# Shaping a nanobody against a Lysobacter DUF4019 protein

The target is a DUF4019 domain-containing protein from Lysobacter, and the sequence used may cover just one domain. The binding site spans a helical patch and a neighbouring set of strands.

Target sequence: MPGMNISHDAVPHVAALIRAAFRLLEEIDNGRMLDIWERASESARRMVPPQEVATAIVPFRESQGALVSRDWVGARRDPAEPQYLRLTFQSRFAGWVGEEMVTLEQEADGIWRLAGYGVLPADALDA

The starting binder is a 113-residue nanobody: QVQLQESGGGLVQPGGSLRLSCAASGTNFEYNLMGWYRQAPGKERELVASIFGGSTTNYAESVEGRFTISRDNVKNTLYLQMNSLKPEDTAMYYCRDRVQLSWGQGTQVTVSS

Here is the predicted structure of the unmutated complex.
Amino acid sequence: MPGMNISHDAVPHVAALIRAAFRLLEEIDNGRMLDIWERASESARRMVPPQEVATAIVPFRESQGALVSRDWVGARRDPAEPQYLRLTFQSRFAGWVGEEMVTLEQEADGIWRLAGYGVLPADALDA
Amino acid sequence: QVQLQESGGGLVQPGGSLRLSCAASGTNFEYNLMGWYRQAPGKERELVASIFGGSTTNYAESVEGRFTISRDNVKNTLYLQMNSLKPEDTAMYYCRDRVQLSWGQGTQVTVSS
């Protein structure tokens, strides 16, 4: 991963969480946002139901075309909210270039669940 | 780096209205899950309202029918219209981008005679 690594000492199991985020992104590539958001954290599903997330994200992702590359960039964790982890990827699709972010939330049962998905196009990063 | 700045708080009498604004930079507002939270002294922050996409909103039961969340994608600004304010609405109000895990610095709302 060019430019940034997370210390494994700072976030236990971070490599497993990165792999889980890659799998979630693959599901989004394949139009399965509804399925993965149905298993999102309780707080995320209270804020927006799975059907509404899928209605926005599935057409958006399909309109960007085929995946060209996706590279791990880094993680962010706020010590004041240690149950959250934001994982950032640099993603290139046939019709879009930018960052994808996957936010995970560790719930009371200790399991990290999808809590957010967002994008930031490259031209917004240049502004 | 996402930056969020709230404004519009103040002192208002019960039954009054305020409109909070949150100016955002470094984010794609349209597809992010944004929200307003509040924290009264001695209490935990609680979600007040959230917005996703163009029109998907969620409200805490205590503010339903009185508060309206909205956004302006051109100005990249999130709003909270607060009507029929009550003393129990007194709190520091924060804007949050849940995906980026970022918070604004807060704006104080005080509802008092």

Numbering is sequential along each chain, with no antibody scheme applied. All structures and outcomes here are computed predictions, unverified by measurement. Each mutant is built on, and compared with, the best binder so far, called the working design. Substitutions are always in the binder, and the residues they touch are the target's.

## 1. Y31F

Tyr31, in the binder's CDR1, rests on the target's helical Ile57 and Phe60. Does Y31F improve affinity?

Yes, predicted affinity improves, and this mutant becomes the working design. Phe31 keeps those partners and adds Ala56, Tyr117 and Val119. The binder's Glu30 gains a backbone hydrogen bond to Val119, while its Gln100 loses a hydrogen bond to Arg86. Without the hydroxyl, the ring probably settles better into this nonpolar patch.

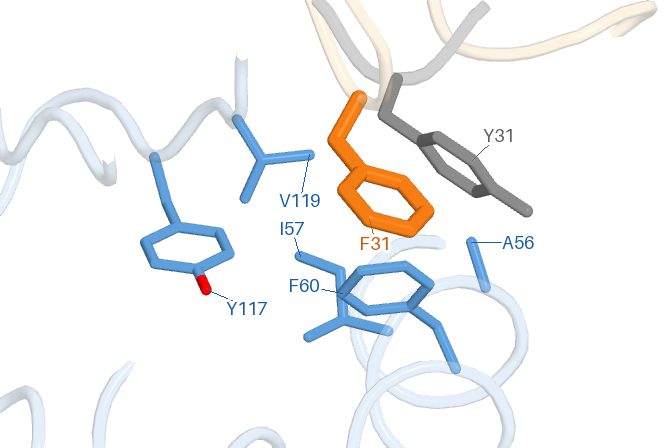
Y31F beside target Ala56, Ile57, Phe60, Tyr117 and Val119, with the old side chain gray, the new one orange and target residues blue. Only one of the repeated predictions is pictured each time, with dashes for its possible hydrogen bonds; the text follows the consensus of the predictions, so the two can differ.

## 2. S50D/L101A

Ser50 in CDR2 touches Met47, and Leu101 in CDR3 lies against Tyr84, Leu85, Arg86 and Thr103. Is S50D/L101A likely to reinforce the interaction?

No, it is predicted to undermine it severely, and both substitutions are dropped. No reliable bound arrangement emerges. Placing a charge against methionine and cutting back a well-packed leucine could each be costly, but their effects cannot be separated.

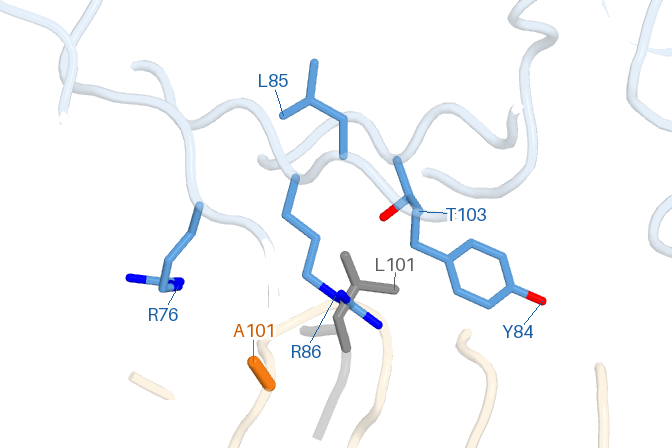
L101A with target Arg76, Tyr84, Leu85, Arg86 and Thr103.

## 3. F52L

Phe52 in CDR2 covers the target's Val48, Val53 and Ala56. Would F52L hurt binding?

Yes, predicted binding suffers badly, so Phe52 stays. Leucine reaches both valines but not Ala56, and the binder's Glu30 loses its hold on Val119. New hydrogen bonds elsewhere do not compensate. A broad aromatic ring seems to fill this surface better than a smaller, branched side chain.

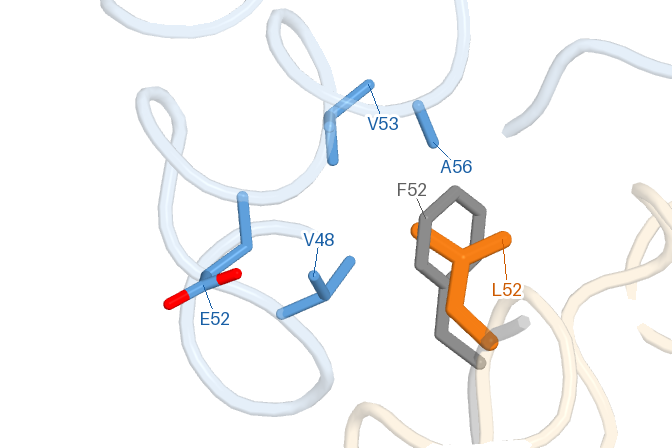
F52L with target Val48, Glu52, Val53 and Ala56.

## 4. N58R

Asn58 in CDR2 leans on the target's Met47. How does N58R rate as a modification?

It is most likely neutral and is not kept. Arginine hydrogen-bonds to the backbone of Arg46 and touches Pro49 instead of Met47. This may be an even trade, since a long polar side chain pays to shed water and hold still.

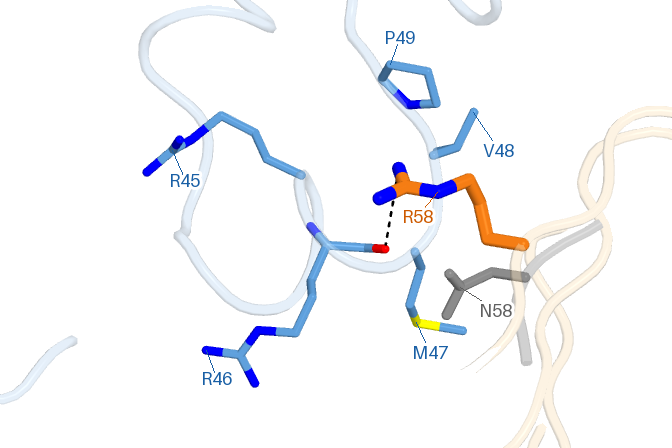
N58R with target Arg45, Arg46, Met47, Val48 and Pro49.

## 5. N58W

Asn58 still sits against the target's Met47. Does N58W make the binder bind better?

No, modelled binding stays about the same, and asparagine remains. Tryptophan lies against both Arg46 and Met47. That such different side chains fare alike suggests this position has room to spare and contributes little.

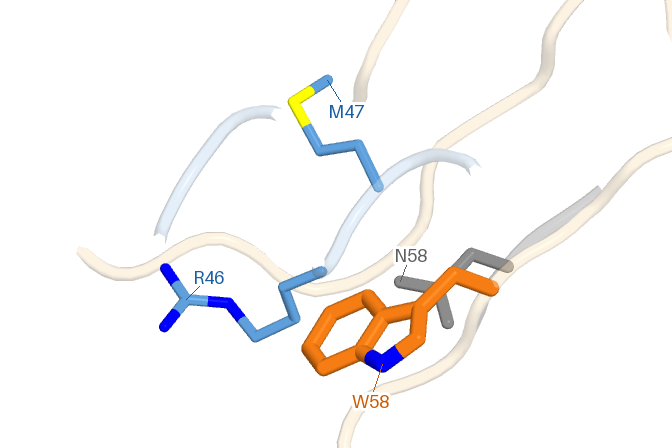
N58W with target Arg46 and Met47.

## 6. F52Y

The binder's Phe52 contacts Val48, Val53 and Ala56. How does predicted affinity change with F52Y?

It holds steady, and the working design is unchanged. Tyrosine keeps the valines, exchanges Ala56 for Ile57 and hydrogen-bonds to the backbone of Tyr117, while the binder's Thr56 loses its bond to Glu52. Set beside the leucine mutant, this suggests the ring matters more than the Ala56 contact itself.

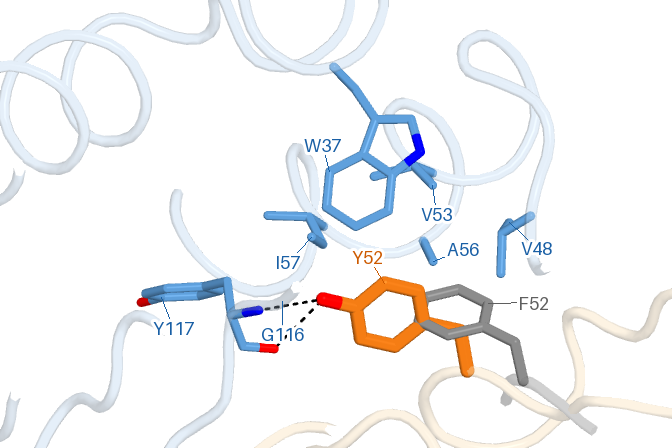
F52Y with target Val48, Val53, Ala56, Ile57 and Tyr117.

## 7. T56R

Thr56 in CDR2 touches and hydrogen-bonds to the target's Glu52. Does T56R improve affinity?

No, predicted affinity drops sharply, and the mutant is discarded. Arginine touches Glu52 but forms neither a hydrogen bond nor a salt bridge. The binder's Asn58 also leaves Met47, and its Arg98 loses a bond to the Ala115 backbone. An unpaired charge may be responsible, though the contacts do not fully explain so large a loss.

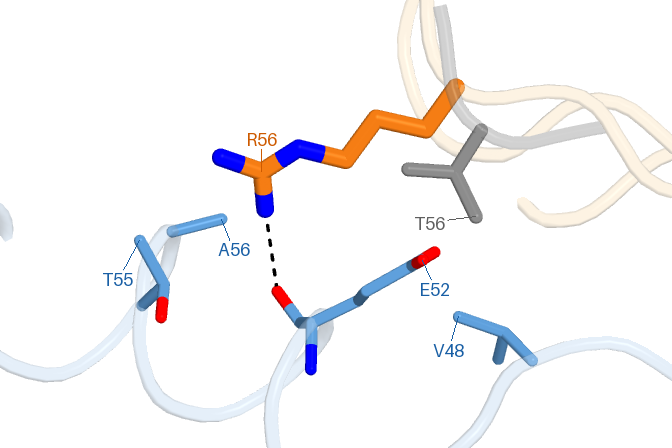
T56R with target Val48, Glu52, Thr55 and Ala56.

## 8. R98L

Arg98 in CDR3 forms a salt bridge with Glu105, hydrogen-bonds to Ser43 and the Ala115 backbone, and lies against Met47 and Tyr84. Is R98L likely to reinforce the interaction?

No, the interaction is predicted to be much weaker, so Arg98 stays. The complex can no longer be modelled with confidence. Leucine has neither the charge nor the hydrogen-bond donors of arginine, and probably leaves this polar pocket unsatisfied.

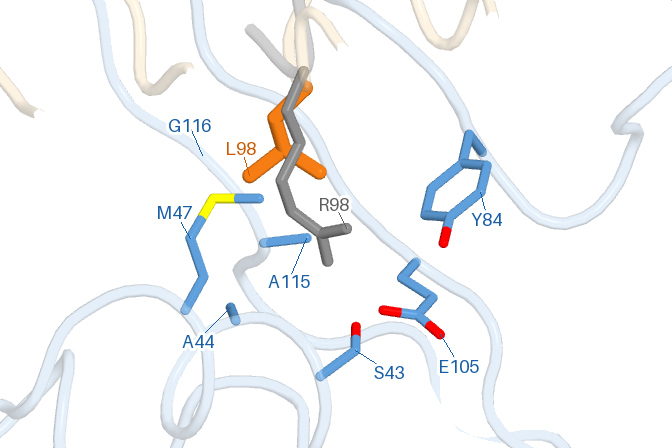
R98L with target Ser43, Met47, Tyr84, Glu105 and Ala115.

## 9. T56F/R96H

Thr56 hydrogen-bonds to the target's Glu52, and Arg96 in CDR3 forms a salt bridge with Glu81. Would T56F/R96H hurt binding?

No, it is predicted to help, and both substitutions enter the working design. Phe56 spreads over Val48, Pro49 and Glu52, while His96 only grazes Glu81. The binder's Gln1 picks up Arg76, and its Ser50 bonds to the Met47 backbone. Neither original polar contact appears essential, but the gain cannot be assigned to either substitution alone.

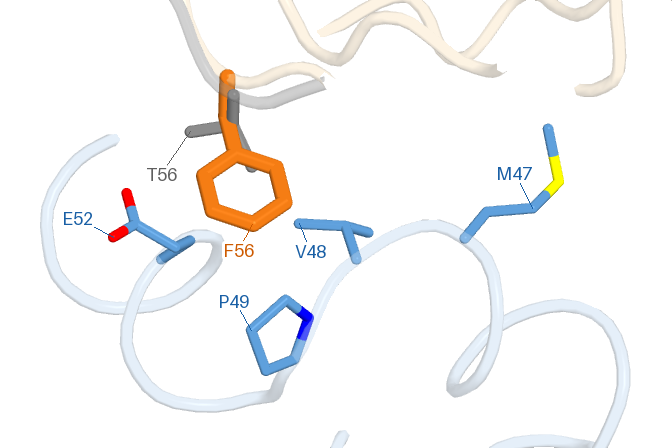
T56F with target Met47, Val48, Pro49 and Glu52.

## 10. R98F

The binder's Arg98 now nestles among Ser43, Ala44, Met47 and Ala115, bonding to Ser43 and Thr103 and pairing with Glu105. How does R98F rate?

It is most likely very harmful and is rejected. Phenylalanine retains only Met47, the binder shifts on the target, and its Gln1 loses Arg76. As with leucine, nonpolar bulk apparently cannot replace arginine's polar network.

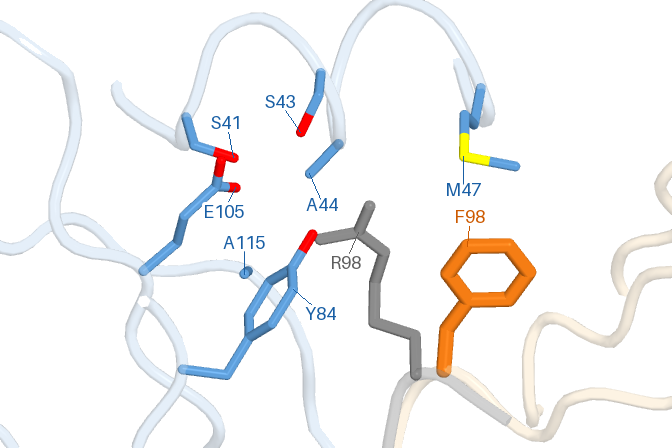
R98F with target Ser43, Ala44, Met47, Glu105 and Ala115.

## 11. N58R

In the current working design, Asn58 hydrogen-bonds to the backbone of the target's Arg46. Does N58R give better binding in this setting?

No, predicted binding is about the same, and Asn58 stays. Arginine bonds to the backbones of both Arg45 and Arg46. Such bonds may simply replace ones made with water, which fits this position's earlier tolerance.

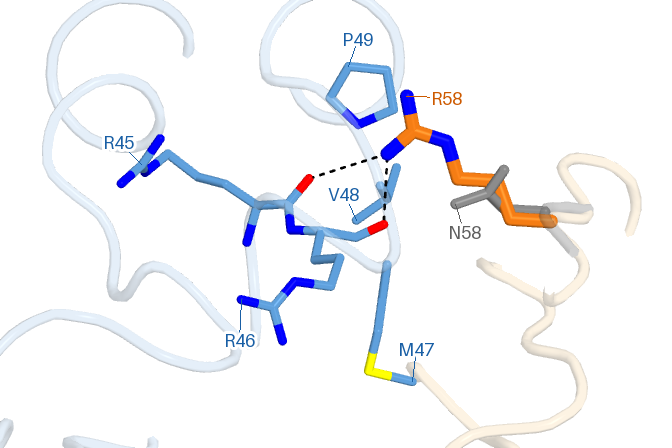
N58R with target Arg45, Arg46, Met47 and Pro49.

## 12. G53F

Gly53 in CDR2 has no consistent contact with the target. What does G53F do to predicted affinity?

It holds steady, so glycine is retained. The new ring reaches Ala56, and the binder's Gln100 takes over from its Val99 in touching Met101. Brushing a lone alanine probably buries too little surface to matter.

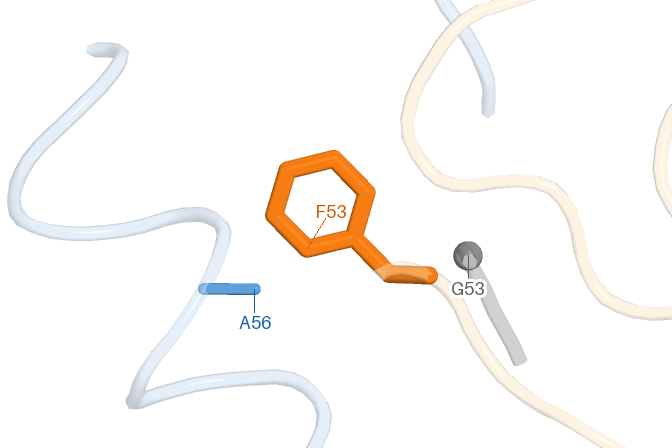
G53F with target Ala56.

## 13. F29L

Phe29 in CDR1 lies across the target's Met101, Gly118, Val119 and Leu120. Does F29L improve affinity?

Yes, predicted affinity improves, and Leu29 joins the working design. Leucine itself touches only Met101, but the binder's Glu30 gains Pro121, its Arg98 moves from packing against Ser43 to Tyr84, and its Val99 trades Met101 for Gly116. The smaller side chain may let the loops seat more comfortably, even though it touches less.

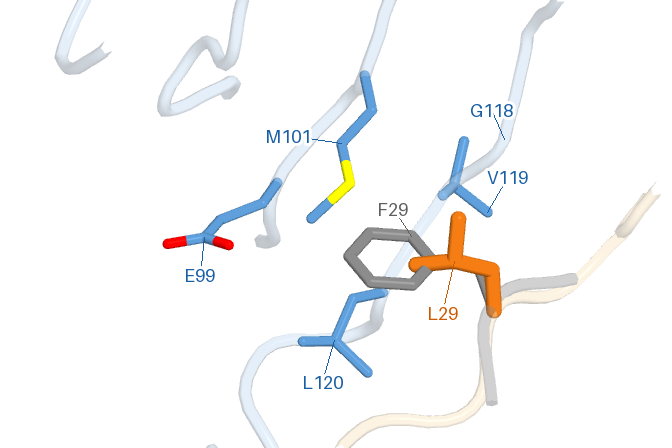
F29L with target Met101, Gly118, Val119 and Leu120.

## 14. F56N

The binder's Phe56 covers Val48, Pro49 and Glu52. Is F56N likely to reinforce the interaction?

No, it likely leaves it as is, and Phe56 stays. Asparagine touches only Glu52, while the binder's Arg98 exchanges its Glu105 salt bridge for a hydrogen bond to Tyr84. The ring's extra coverage seems dispensable, a further reason not to credit it alone for the gain from T56F/R96H.

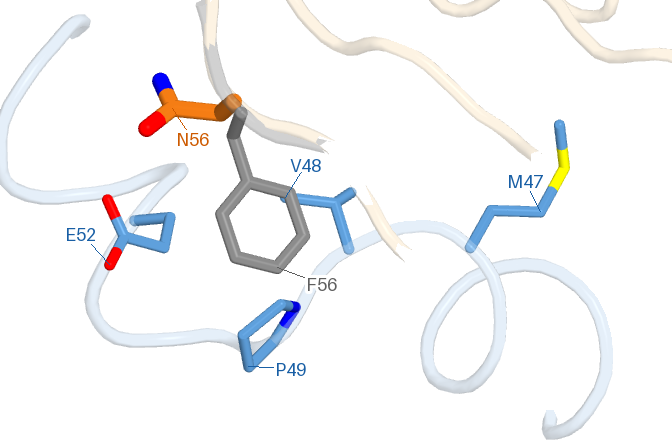
F56N with target Val48, Pro49 and Glu52.

## 15. N28D

Asn28 in CDR1 makes only glancing contact with the target's Leu120. Would N28D hurt binding?

No, it is predicted to be essentially neutral, and it is not adopted. Aspartate is just as peripheral, though the binder's Leu101 loses a backbone hydrogen bond to Arg76. The added charge probably stays in water.

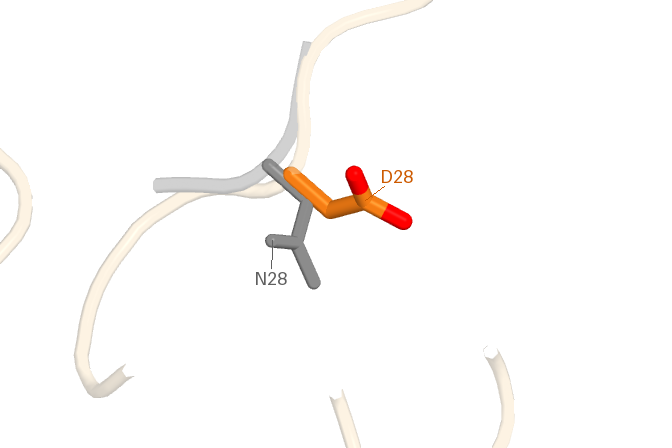
N28D, with no target residue near enough to be drawn.

## 16. F56I

Phe56 remains in place over the target's Val48, Pro49 and Glu52. How does F56I rate?

It is most likely neutral, leaving the working design as it is. Isoleucine touches only Glu52, and the binder's Arg98 again swaps Glu105 for a bond to Tyr84. Position 56 appears to accept quite varied uncharged side chains.

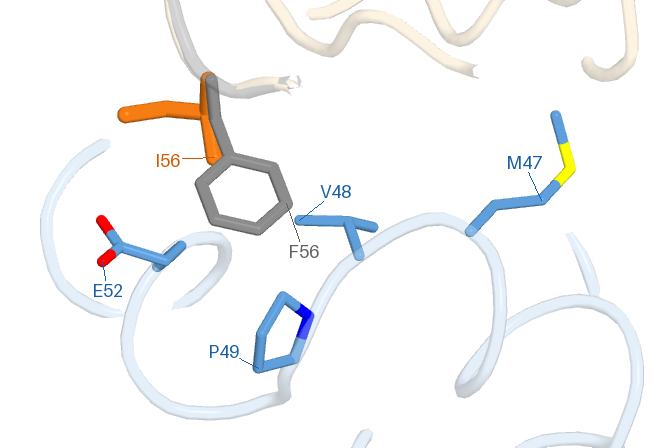
F56I with target Val48, Pro49 and Glu52.

## 17. L29V/L101Y

Leu29 touches the target's Met101. The binder's Leu101 sits against Tyr84, Leu85, Arg86 and Thr103, with a backbone bond to Arg76. Does L29V/L101Y give better binding?

No, predicted binding is far worse, and neither substitution is kept. Val29 has no lasting target contact. Tyr101 keeps Arg76 and Tyr84 and bonds to Glu81, but leaves Leu85, Arg86 and Thr103. The binder's Gln1 also loses Arg76 and Arg86. Valine may be too short, tyrosine too large, or both.

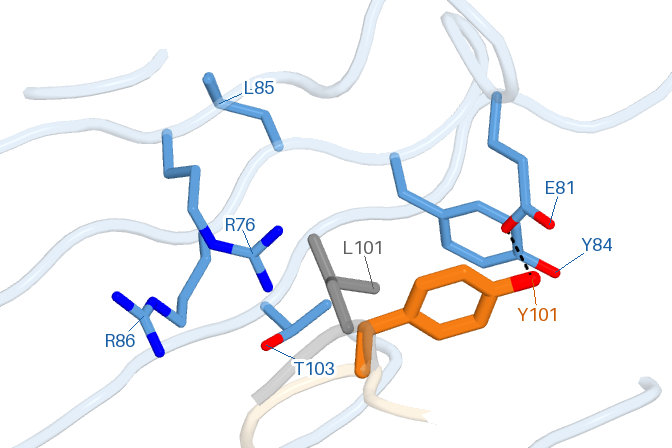
L101Y with target Arg76, Glu81, Tyr84, Leu85, Arg86 and Thr103.

## 18. F56L/R98V

Phe56 lies on Val48, Pro49 and Glu52, while Arg98 engages Ser43, Met47, Tyr84, Glu105 and Ala115. How does predicted affinity respond to F56L/R98V?

It falls steeply, no dependable complex emerges, and the mutant is set aside. Losing Arg98 is the likelier cause, since its other replacements fare badly and position 56 tolerates isoleucine, but this pair does not isolate it.

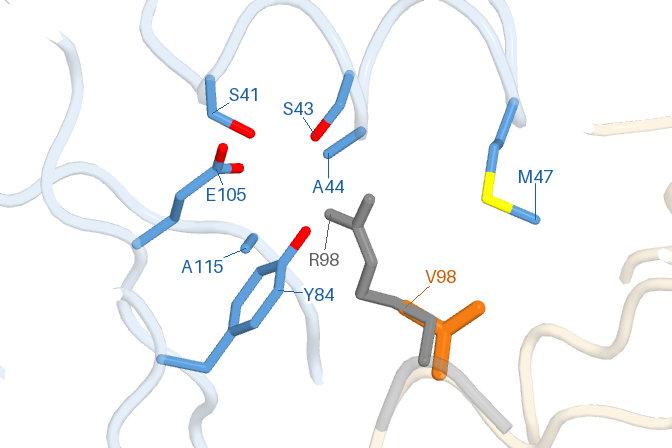
R98V with target Ser43, Met47, Tyr84, Glu105 and Ala115.

## The resulting design

The best design overall is mutant 13, carrying F29L/Y31F/T56F/R96H. It is predicted to bind far better than the starting nanobody, with a confidently modelled interface.

Final sequence: QVQLQESGGGLVQPGGSLRLSCAASGTNLEFNLMGWYRQAPGKERELVASIFGGSFTNYAESVEGRFTISRDNVKNTLYLQMNSLKPEDTAMYYCHDRVQLSWGQGTQVTVSS

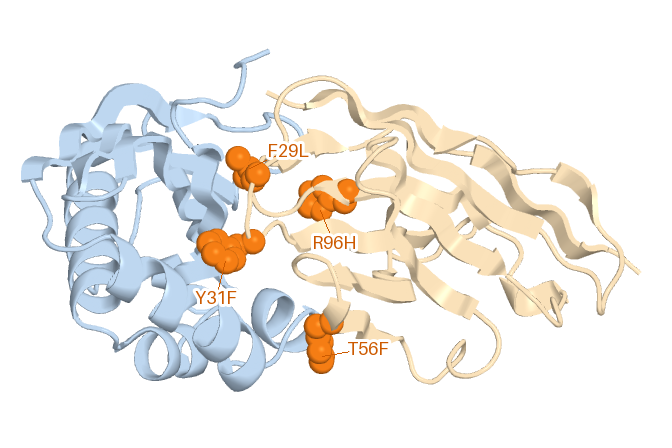
The whole final complex, with the target pale blue, the binder pale orange and side chains that differ from the start as orange spheres.

## What this target wants from a binder

On the helical side, the predictions favor aromatic rings: phenylalanine at binder position 31 against the target's Ala56, Ile57, Phe60 and Val119, and phenylalanine or tyrosine at 52 over Val48 and Val53. Between the helical patch and the strands, they favor arginine at 98, within reach of Ser43, Tyr84, Glu105 and Ala115. On the strands, they favor leucine over phenylalanine at 29, beside Met101. They also support keeping Leu101 and Ser50, although those are changed only in double mutants.

Binder positions 28, 53 and 58 tolerate the substitutions tried without a predicted gain, and 56 accepts phenylalanine, asparagine or isoleucine alongside His96. The predictions argue against nonpolar residues at 98, leucine at 52, arginine at 56, and the pairs S50D/L101A and L29V/L101Y. Overall, they favor a close fit at the key positions over extra contacts around the rim.